# A nanobody against ThiS, swap by swap

The starting design is a 126-residue nanobody modelled against a strand surface and the C-terminal tail of ThiS, a bacterial thiamine biosynthesis protein. Every structure and every effect on binding described here comes from computation, not experiment.

Target sequence: MSKIKIILNGEEKEVNEKSTVKEILGILKLKSPMLVVEKNLEIVQKDQYENCYLQDGDKIEVVSFFGGG

Starting design: QVQLVESGGGLVQAGDSLRLSCAASGRTDNIRFIAWFRQAPGKEREFVAAIYLLAGSTYYADSVRGRFTISKDNAKNTVNLRMNSLKSEDTAIYYCAAFLRGGGISGSDPSNYSYWGQGTQVTVSS

Computed backbone of the complex, before any changes:
């Protein structure tokens, strides 16, 4: 399986070629209902996570907001 | 570098409204979102609201949802917090803070914010 390099929250990360945003969120084990994902300065909507494929050099920013911790 | 300056705090009565402003200056192009936090005496800073600068989407703590509105004014380069129906439990020092790209995972964790204003006092008397 070929690997690509992305920048995730400012840090380089190797992921499989053809990885999706949903797969990155699974790797981070994020379960918060209030996630915001940005790819290359564009918001990725939740309904696009499975269809949003990563490319070499993509800059991904993930943040969660929660109501109590 | 980013500088943030809050204004608009004061003493008001319960039920009143108040508008806070956060003026941002410097290199603001790396900011993902601006948030307001507040800190009451003896308590930790708590998340109040955030606005994502690129898309304008907003996020609120449950305790203020429906009463507070965060917005941006691009002409003045400010982020504003309109606080309606104020309660005594809203009494706190209010801080604006900037979350940069490359920050941590949690937007409600104050330790993940890179730049902070000095704060503005809001006091709500009953």
């Amino acid at each position: 399986m070929s690997k690509i390099k992305i920048i995730l929250n400012g840090e380089e990360k190797e992921v499989n070629e053809k990885s999706t945003v949903k797969e990155i969120l699974g790797i981070l084990k994020l379960k918060s209902p209030m996630l915001v994902v940005e790819k290359n300065l564009e918001i990725v909507q939740k309904d696009q996570y499975e269809n949003c494929y990563l490319q070499d050099g993509d800059k991904i920013e993930v943040v969660s907001f929660f109501g109590g911790g | 570098q980013v500088q943030l300056v809050e204004s608009g705090g004061g003493l008001v009565q319960a039920g009143d409204s108040l508008r806070l402003s956060c003026a941002a200056s410097g290199r603001t192009d790396n900011i993902r979102f601006i948030a307001w936090f507040r800190q009451a005496p003896g308590k930790e800073r708590e998340f109040v609201a955030a606005i994502y600068l690129l898309a304008g989407s907003t996020y609120y703590a449950d305790s203020v949802r429906g009463r507070f509105t965060i917005s941006k004014d691009n002409a003045k380069n400010t982020v504003n917090l309109r606080m309606n129906s104020l309660k005594s439990e809203d009494t706190a020092i209010y801080y604006c803070a900037a979350f940069l790209r490359g920050g941590g995972i949690s937007g409600s964790d104050p330790s993940n914010y890179s730049y902070w204003g000095q704060g503005t006092q809001v006091t709500v008397s009953s």

Numbering runs sequentially along each chain, without an antibody scheme. The binder's F33, F47, A50 and Y59 surround target F65, while F33 and F99 meet target V63. Binder R32 forms salt bridges with target E38 and E61, and binder R101 also pairs with E38. In CDR3, I105 and G107 form main-chain hydrogen bonds with target S64.

Each variant is compared with the running best, initially the starting design. A swap is carried forward only where stated.

## CDR3 and the CDR2 rim

What does G104I do in the binder's CDR3?

Predicted binding is reduced. Glycine only grazes target N9, V62 and V63, and the isoleucine variant cannot be placed reliably. A branched side chain may not fit this stretch of loop, though there are no dependable new contacts to confirm it.

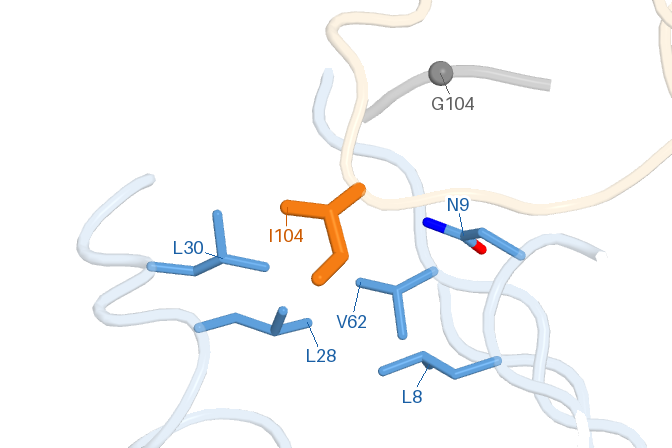
G104I laid onto the earlier design's pose, with the old side chain gray, the new one orange and target L8, N9, L28, L30 and V62 blue. Only one of the repeated predictions is pictured each time, with dashes for its possible hydrogen bonds; some don't hold up in repeat predictions, and the text doesn't count them.

How does S108A, further along CDR3, fare?

It leaves predicted binding essentially unchanged. Serine rests against target F66, whereas alanine only brushes target S64 and F65. The serine hydroxyl and its contact with the tail seem to contribute little.

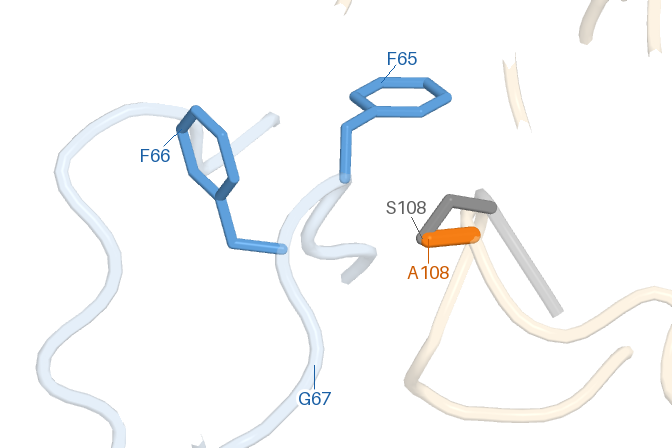
S108A beside target F65, F66 and G67.

What follows from L54I in the binder's CDR2?

Expected affinity stays about level. Leucine lies against target L41, while its isomer only skims target E38 and L41. Binder R101 also loses its packing against target E61. Neither contact appears essential in its original form.

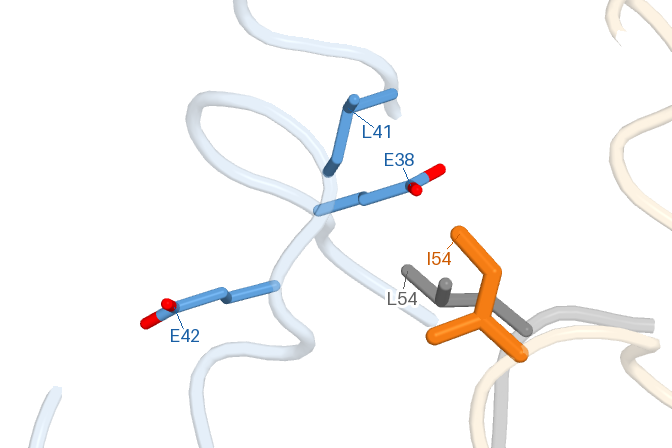
L54I with target E38, L41 and E42.

What happens with G107R in CDR3?

This swap is expected to reduce affinity greatly. The glycine backbone hydrogen-bonds to that of target S64, and with arginine no trustworthy arrangement emerges. Backbone pairing brings chains close together, so there is probably little room for a long, charged side chain.

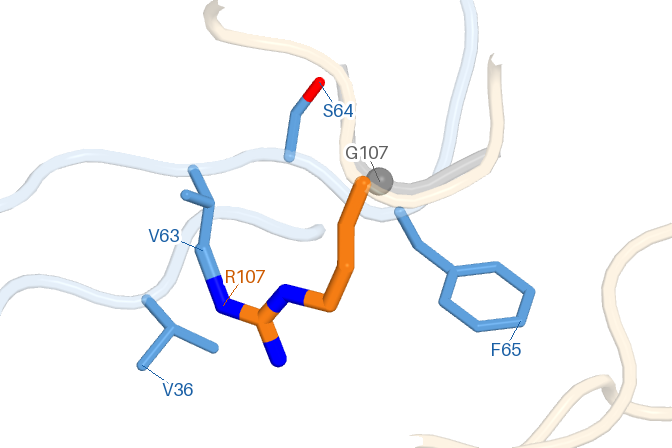
G107R with target V36, V63, S64 and F65.

## Aromatic side chains around the target's strands and tail

How does the binder respond to F99L in CDR3?

Predicted binding holds steady. Leucine takes over phenylalanine's contact with target V63. Elsewhere, binder F33 reaches target V36, and the backbone of binder G103 gains a hydrogen bond to target N9. A nonpolar side chain seems sufficient here, with or without a ring.

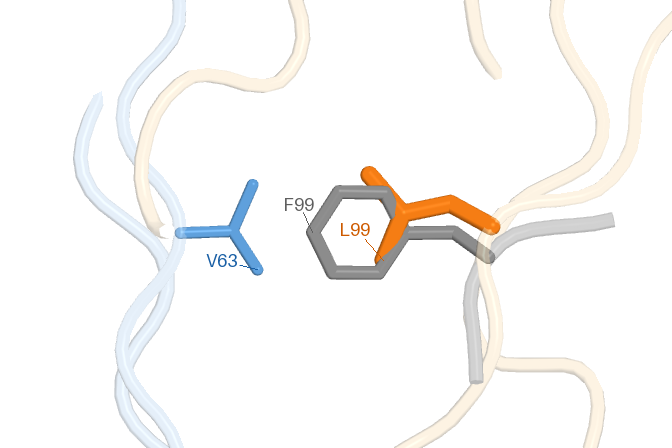
F99L next to target V63.

What is the effect of Y113R near the end of CDR3?

Affinity is expected to fall. Tyrosine makes only glancing contact with target F65, and the arginine variant's placement is uncertain. So faint a contact does not explain the loss; the ring may instead help support the binder's own loop.

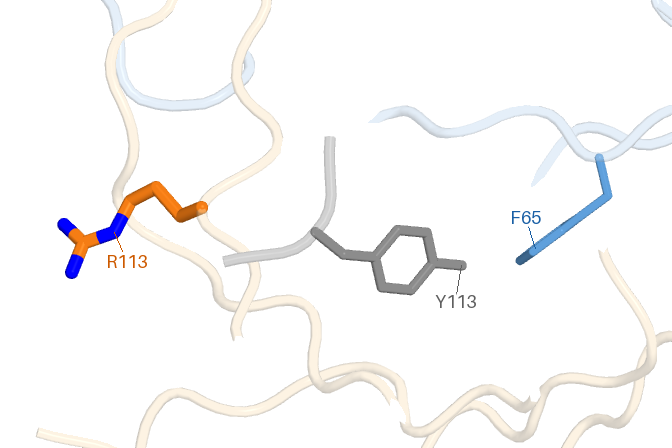
Y113R laid onto the earlier design's pose, with target F65.

Where does Y52E in CDR2 leave the design?

Predicted binding is about the same. Tyrosine lies against target V36 and I43 and hydrogen-bonds to target E38. Glutamate keeps the I43 contact but brings a like charge near E38.

Binder R32 loses its salt bridges and its contact with target V63, and bonds to the backbone of target E61 instead. Binder F33 gains contact with target V36. These gains may offset the losses, or the salt bridges may be worth little.

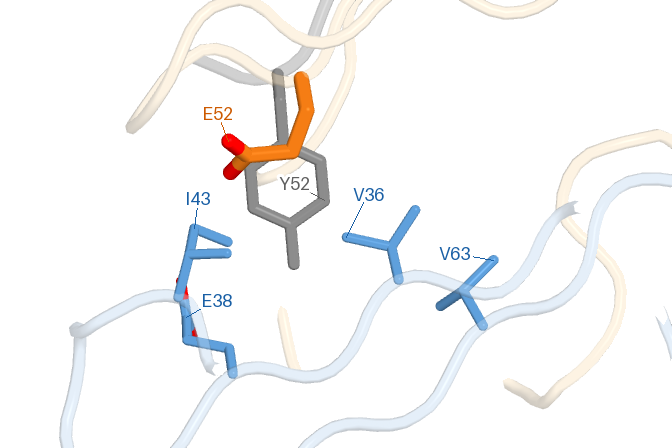
Y52E among target V36, E38, I43 and V63.

What comes of Y59S, also in CDR2?

There is no clear change in predicted binding. Tyrosine spans target M34, V36 and F65, while serine retains only F65. Binder R32 gains hydrogen bonds to the backbones of target V36 and E61, but binder Y52 loses its bond to target E38, and binder R101 its packing against E61. The large ring appears dispensable, perhaps because the interface readjusts.

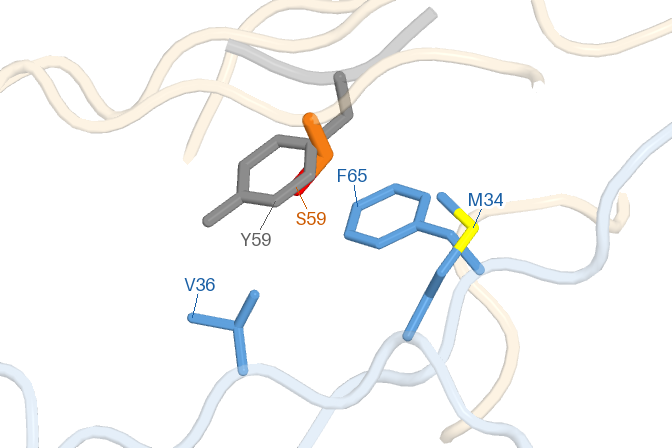
Y59S with target M34, V36 and F65.

And what does Y52K do in the same loop?

It is expected to reduce affinity. The tyrosine that meets target V36, E38 and I43 is gone, and the variant has no reliable modelled position. Lysine might seem a natural partner for E38, yet it fares worse than glutamate, so simple charge matching does not explain this site.

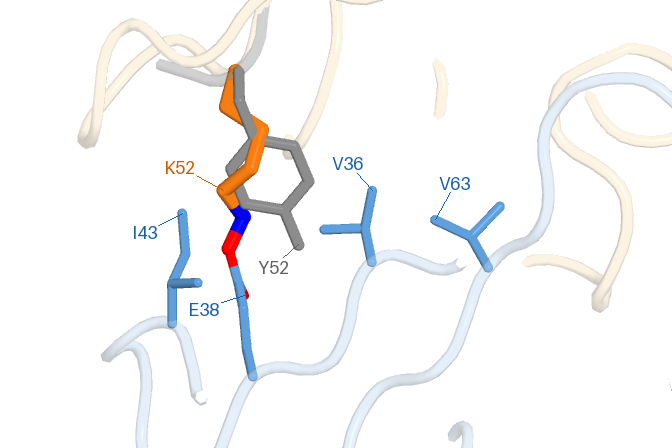
Y52K with target V36, E38, I43 and V63.

## The edges of CDR3 and CDR2

How does G103Y in CDR3 turn out?

Predicted binding is effectively unchanged. Glycine lightly touches target N9 and E61, while tyrosine finds no lasting partner on the target. The ring probably points away from the interface.

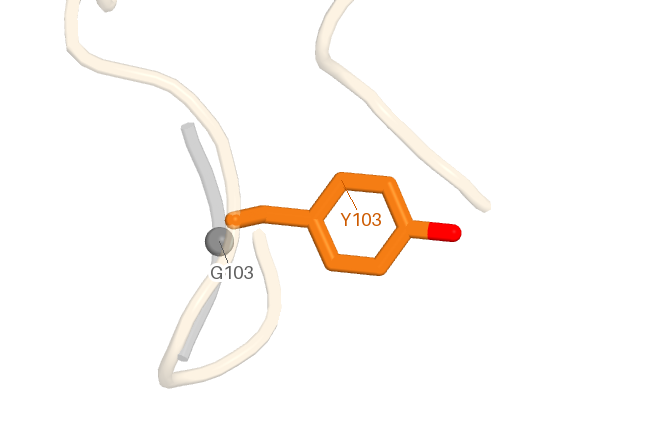
G103Y, with no target residue near enough to be drawn.

What does S108N do in CDR3?

Predicted binding is improved, and this variant becomes the running best. Where serine meets target F66, asparagine lies against both F65 and F66 and hydrogen-bonds to the F66 backbone. Binder R32 meanwhile loses its salt bridge to target E38. Since alanine makes no difference here, the gain plausibly comes from the longer amide reaching the tail's main chain.

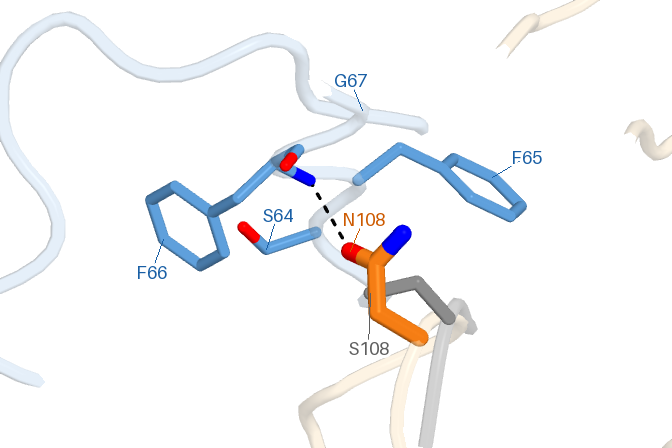
S108N beside target S64, F65, F66 and G67.

With S108N in place, what is the effect of S57M in CDR2?

Expected affinity hardly moves. Serine has no consistent target contact, whereas methionine reaches target V36 and I43. However, binder A55 loses its own contact with I43, so one nonpolar contact may simply replace another.

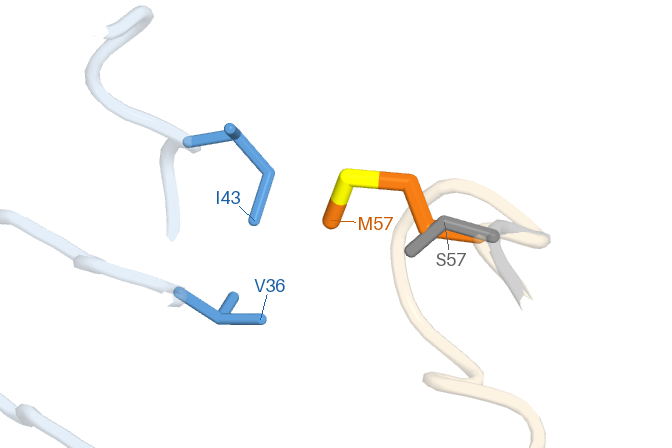
S57M with target V36 and I43.

What about L100E in CDR3?

The swap leaves predicted binding much as it was. Neither leucine nor glutamate engages the target steadily, which probably explains why a new negative charge is tolerated despite the target's acidic patch.

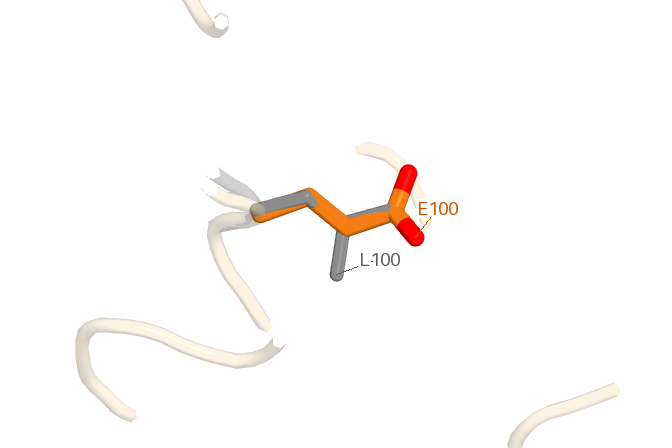
L100E, with no target residue within drawing range.

How does L54Q in CDR2 compare with the running best?

Predicted binding is reduced. In the running best, leucine nestles against target E38, L41, E42 and I43, and glutamine holds none of these contacts. Binder Y52 also loses its hydrogen bond to E38, although binder R32 regains its salt bridge there. Given the earlier tolerance of isoleucine, this position seems to prefer a nonpolar side chain.

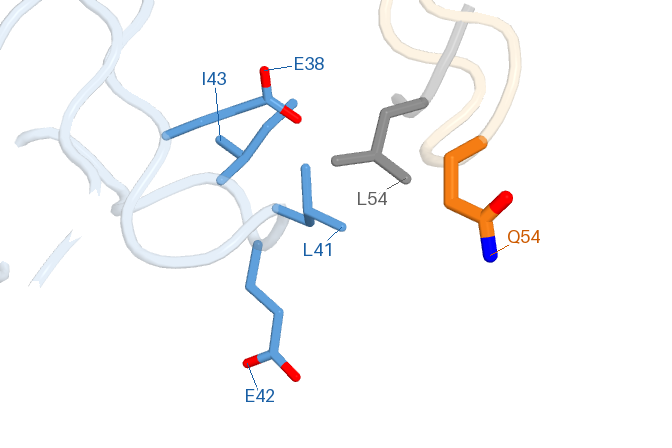
L54Q with target E38, L41, E42 and I43.

What results from G102S in CDR3?

The variant is expected to bind more weakly. Glycine and serine both make a backbone hydrogen bond to target E61, so the contacts do not account for the drop. The loop may favor a backbone shape that glycine adopts more easily.

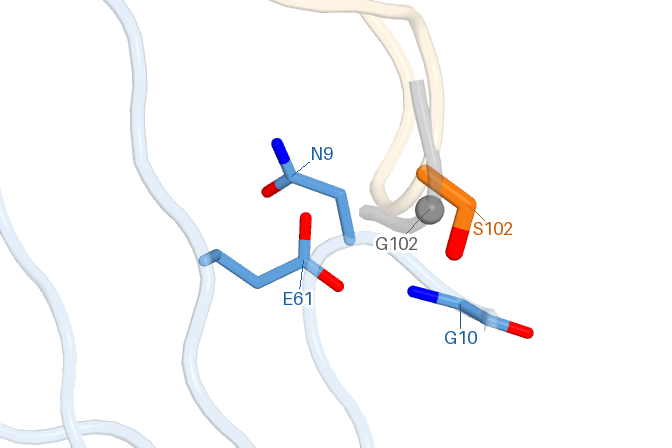
G102S near target N9, G10 and E61.

How does G103I fare at the next binder position?

It lowers predicted affinity. Glycine's faint contacts with target N9 and E61 shrink to a faint one with N9. Bulk alone is an unlikely cause, because tyrosine is tolerated in the starting design. Isoleucine's branching close to the backbone may strain the loop.

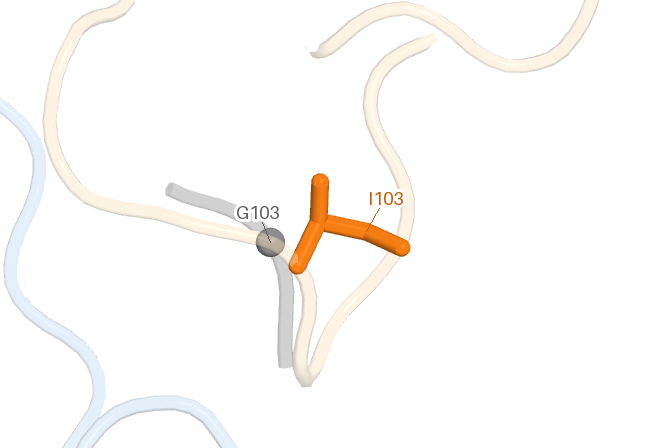
G103I, with no target residue close enough to appear.

## CDR1 and the target's strands

What happens with R32M in CDR1?

Predicted binding is greatly improved, and the swap joins S108N in the running best. Arginine contacts target E61 and V63 and forms a salt bridge with E61. Methionine gives up the charge pair but fits against target V36, E38, E61 and V63. Binder F33 also gains contact with V36, while binder L54 draws away from target E38 and E42, and binder N108 stops packing against target F66.

A flexible nonpolar chain may suit the valines and the carbon stems of the glutamates. It would also avoid the cost of stripping water from a charged group, which a salt bridge does not always repay.

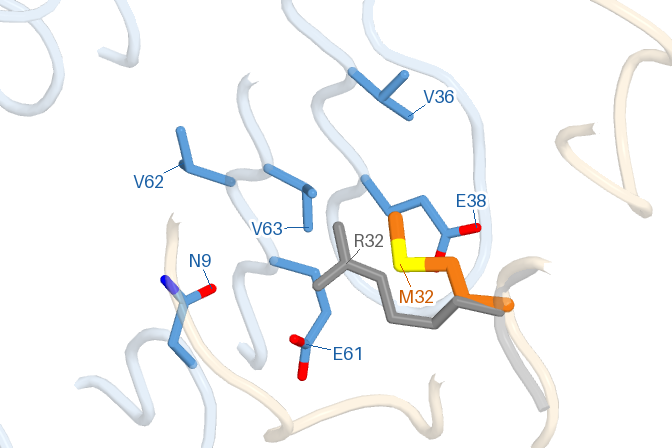
R32M among target N9, V36, E38, E61, V62 and V63.

What does F33W do beside it in CDR1?

A large loss of affinity is expected. Tryptophan meets target V36, V63 and F65 just as phenylalanine does, so the contact partners offer no explanation. The larger ring may crowd a space that phenylalanine already fills.

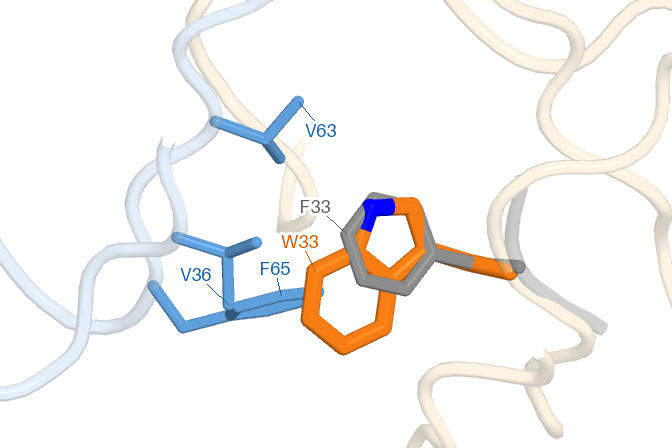
F33W with target V36, V63 and F65.

## The whole interface

The overall best design is R32M+S108N. Its predicted binding is greatly improved over the start, and its interface is modelled with confidence.

Final sequence: QVQLVESGGGLVQAGDSLRLSCAASGRTDNIMFIAWFRQAPGKEREFVAAIYLLAGSTYYADSVRGRFTISKDNAKNTVNLRMNSLKSEDTAIYYCAAFLRGGGISGNDPSNYSYWGQGTQVTVSS

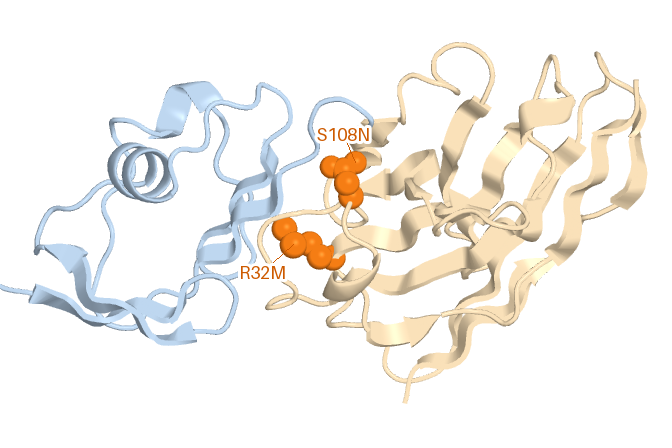
The final complex, with the target pale blue, the binder pale orange and the side chains that differ from the start as orange spheres.

The predictions favor a nonpolar center over target V36, V63 and F65. On the binder, that means methionine at 32 and phenylalanine at 33, supported by F47, A50 and either phenylalanine or leucine at 99. At the rim, binder position 54 does best with a nonpolar side chain. Binder Y52 and R101 supply polar contacts to target E38, although Y52 can give way to glutamate and R101 is untested.

They also favor a CDR3 that hydrogen-bonds along the target: binder G102 to target E61, binder I105 and G107 to the backbone of target S64, and an asparagine at 108 to the backbone of target F66. Glycine is preferred to the alternatives tried at binder positions 102, 104 and 107, while the swaps at 57, 59 and 100 make little difference.

The predictions argue most strongly against tryptophan at binder position 33 and arginine at 107. They also disfavor lysine at 52, glutamine at 54, serine at 102, isoleucine at 103 or 104, and arginine at 113. Despite the target's acidic patch, the modelled gains come with nonpolar fit and a backbone hydrogen bond, and none comes with added positive charge.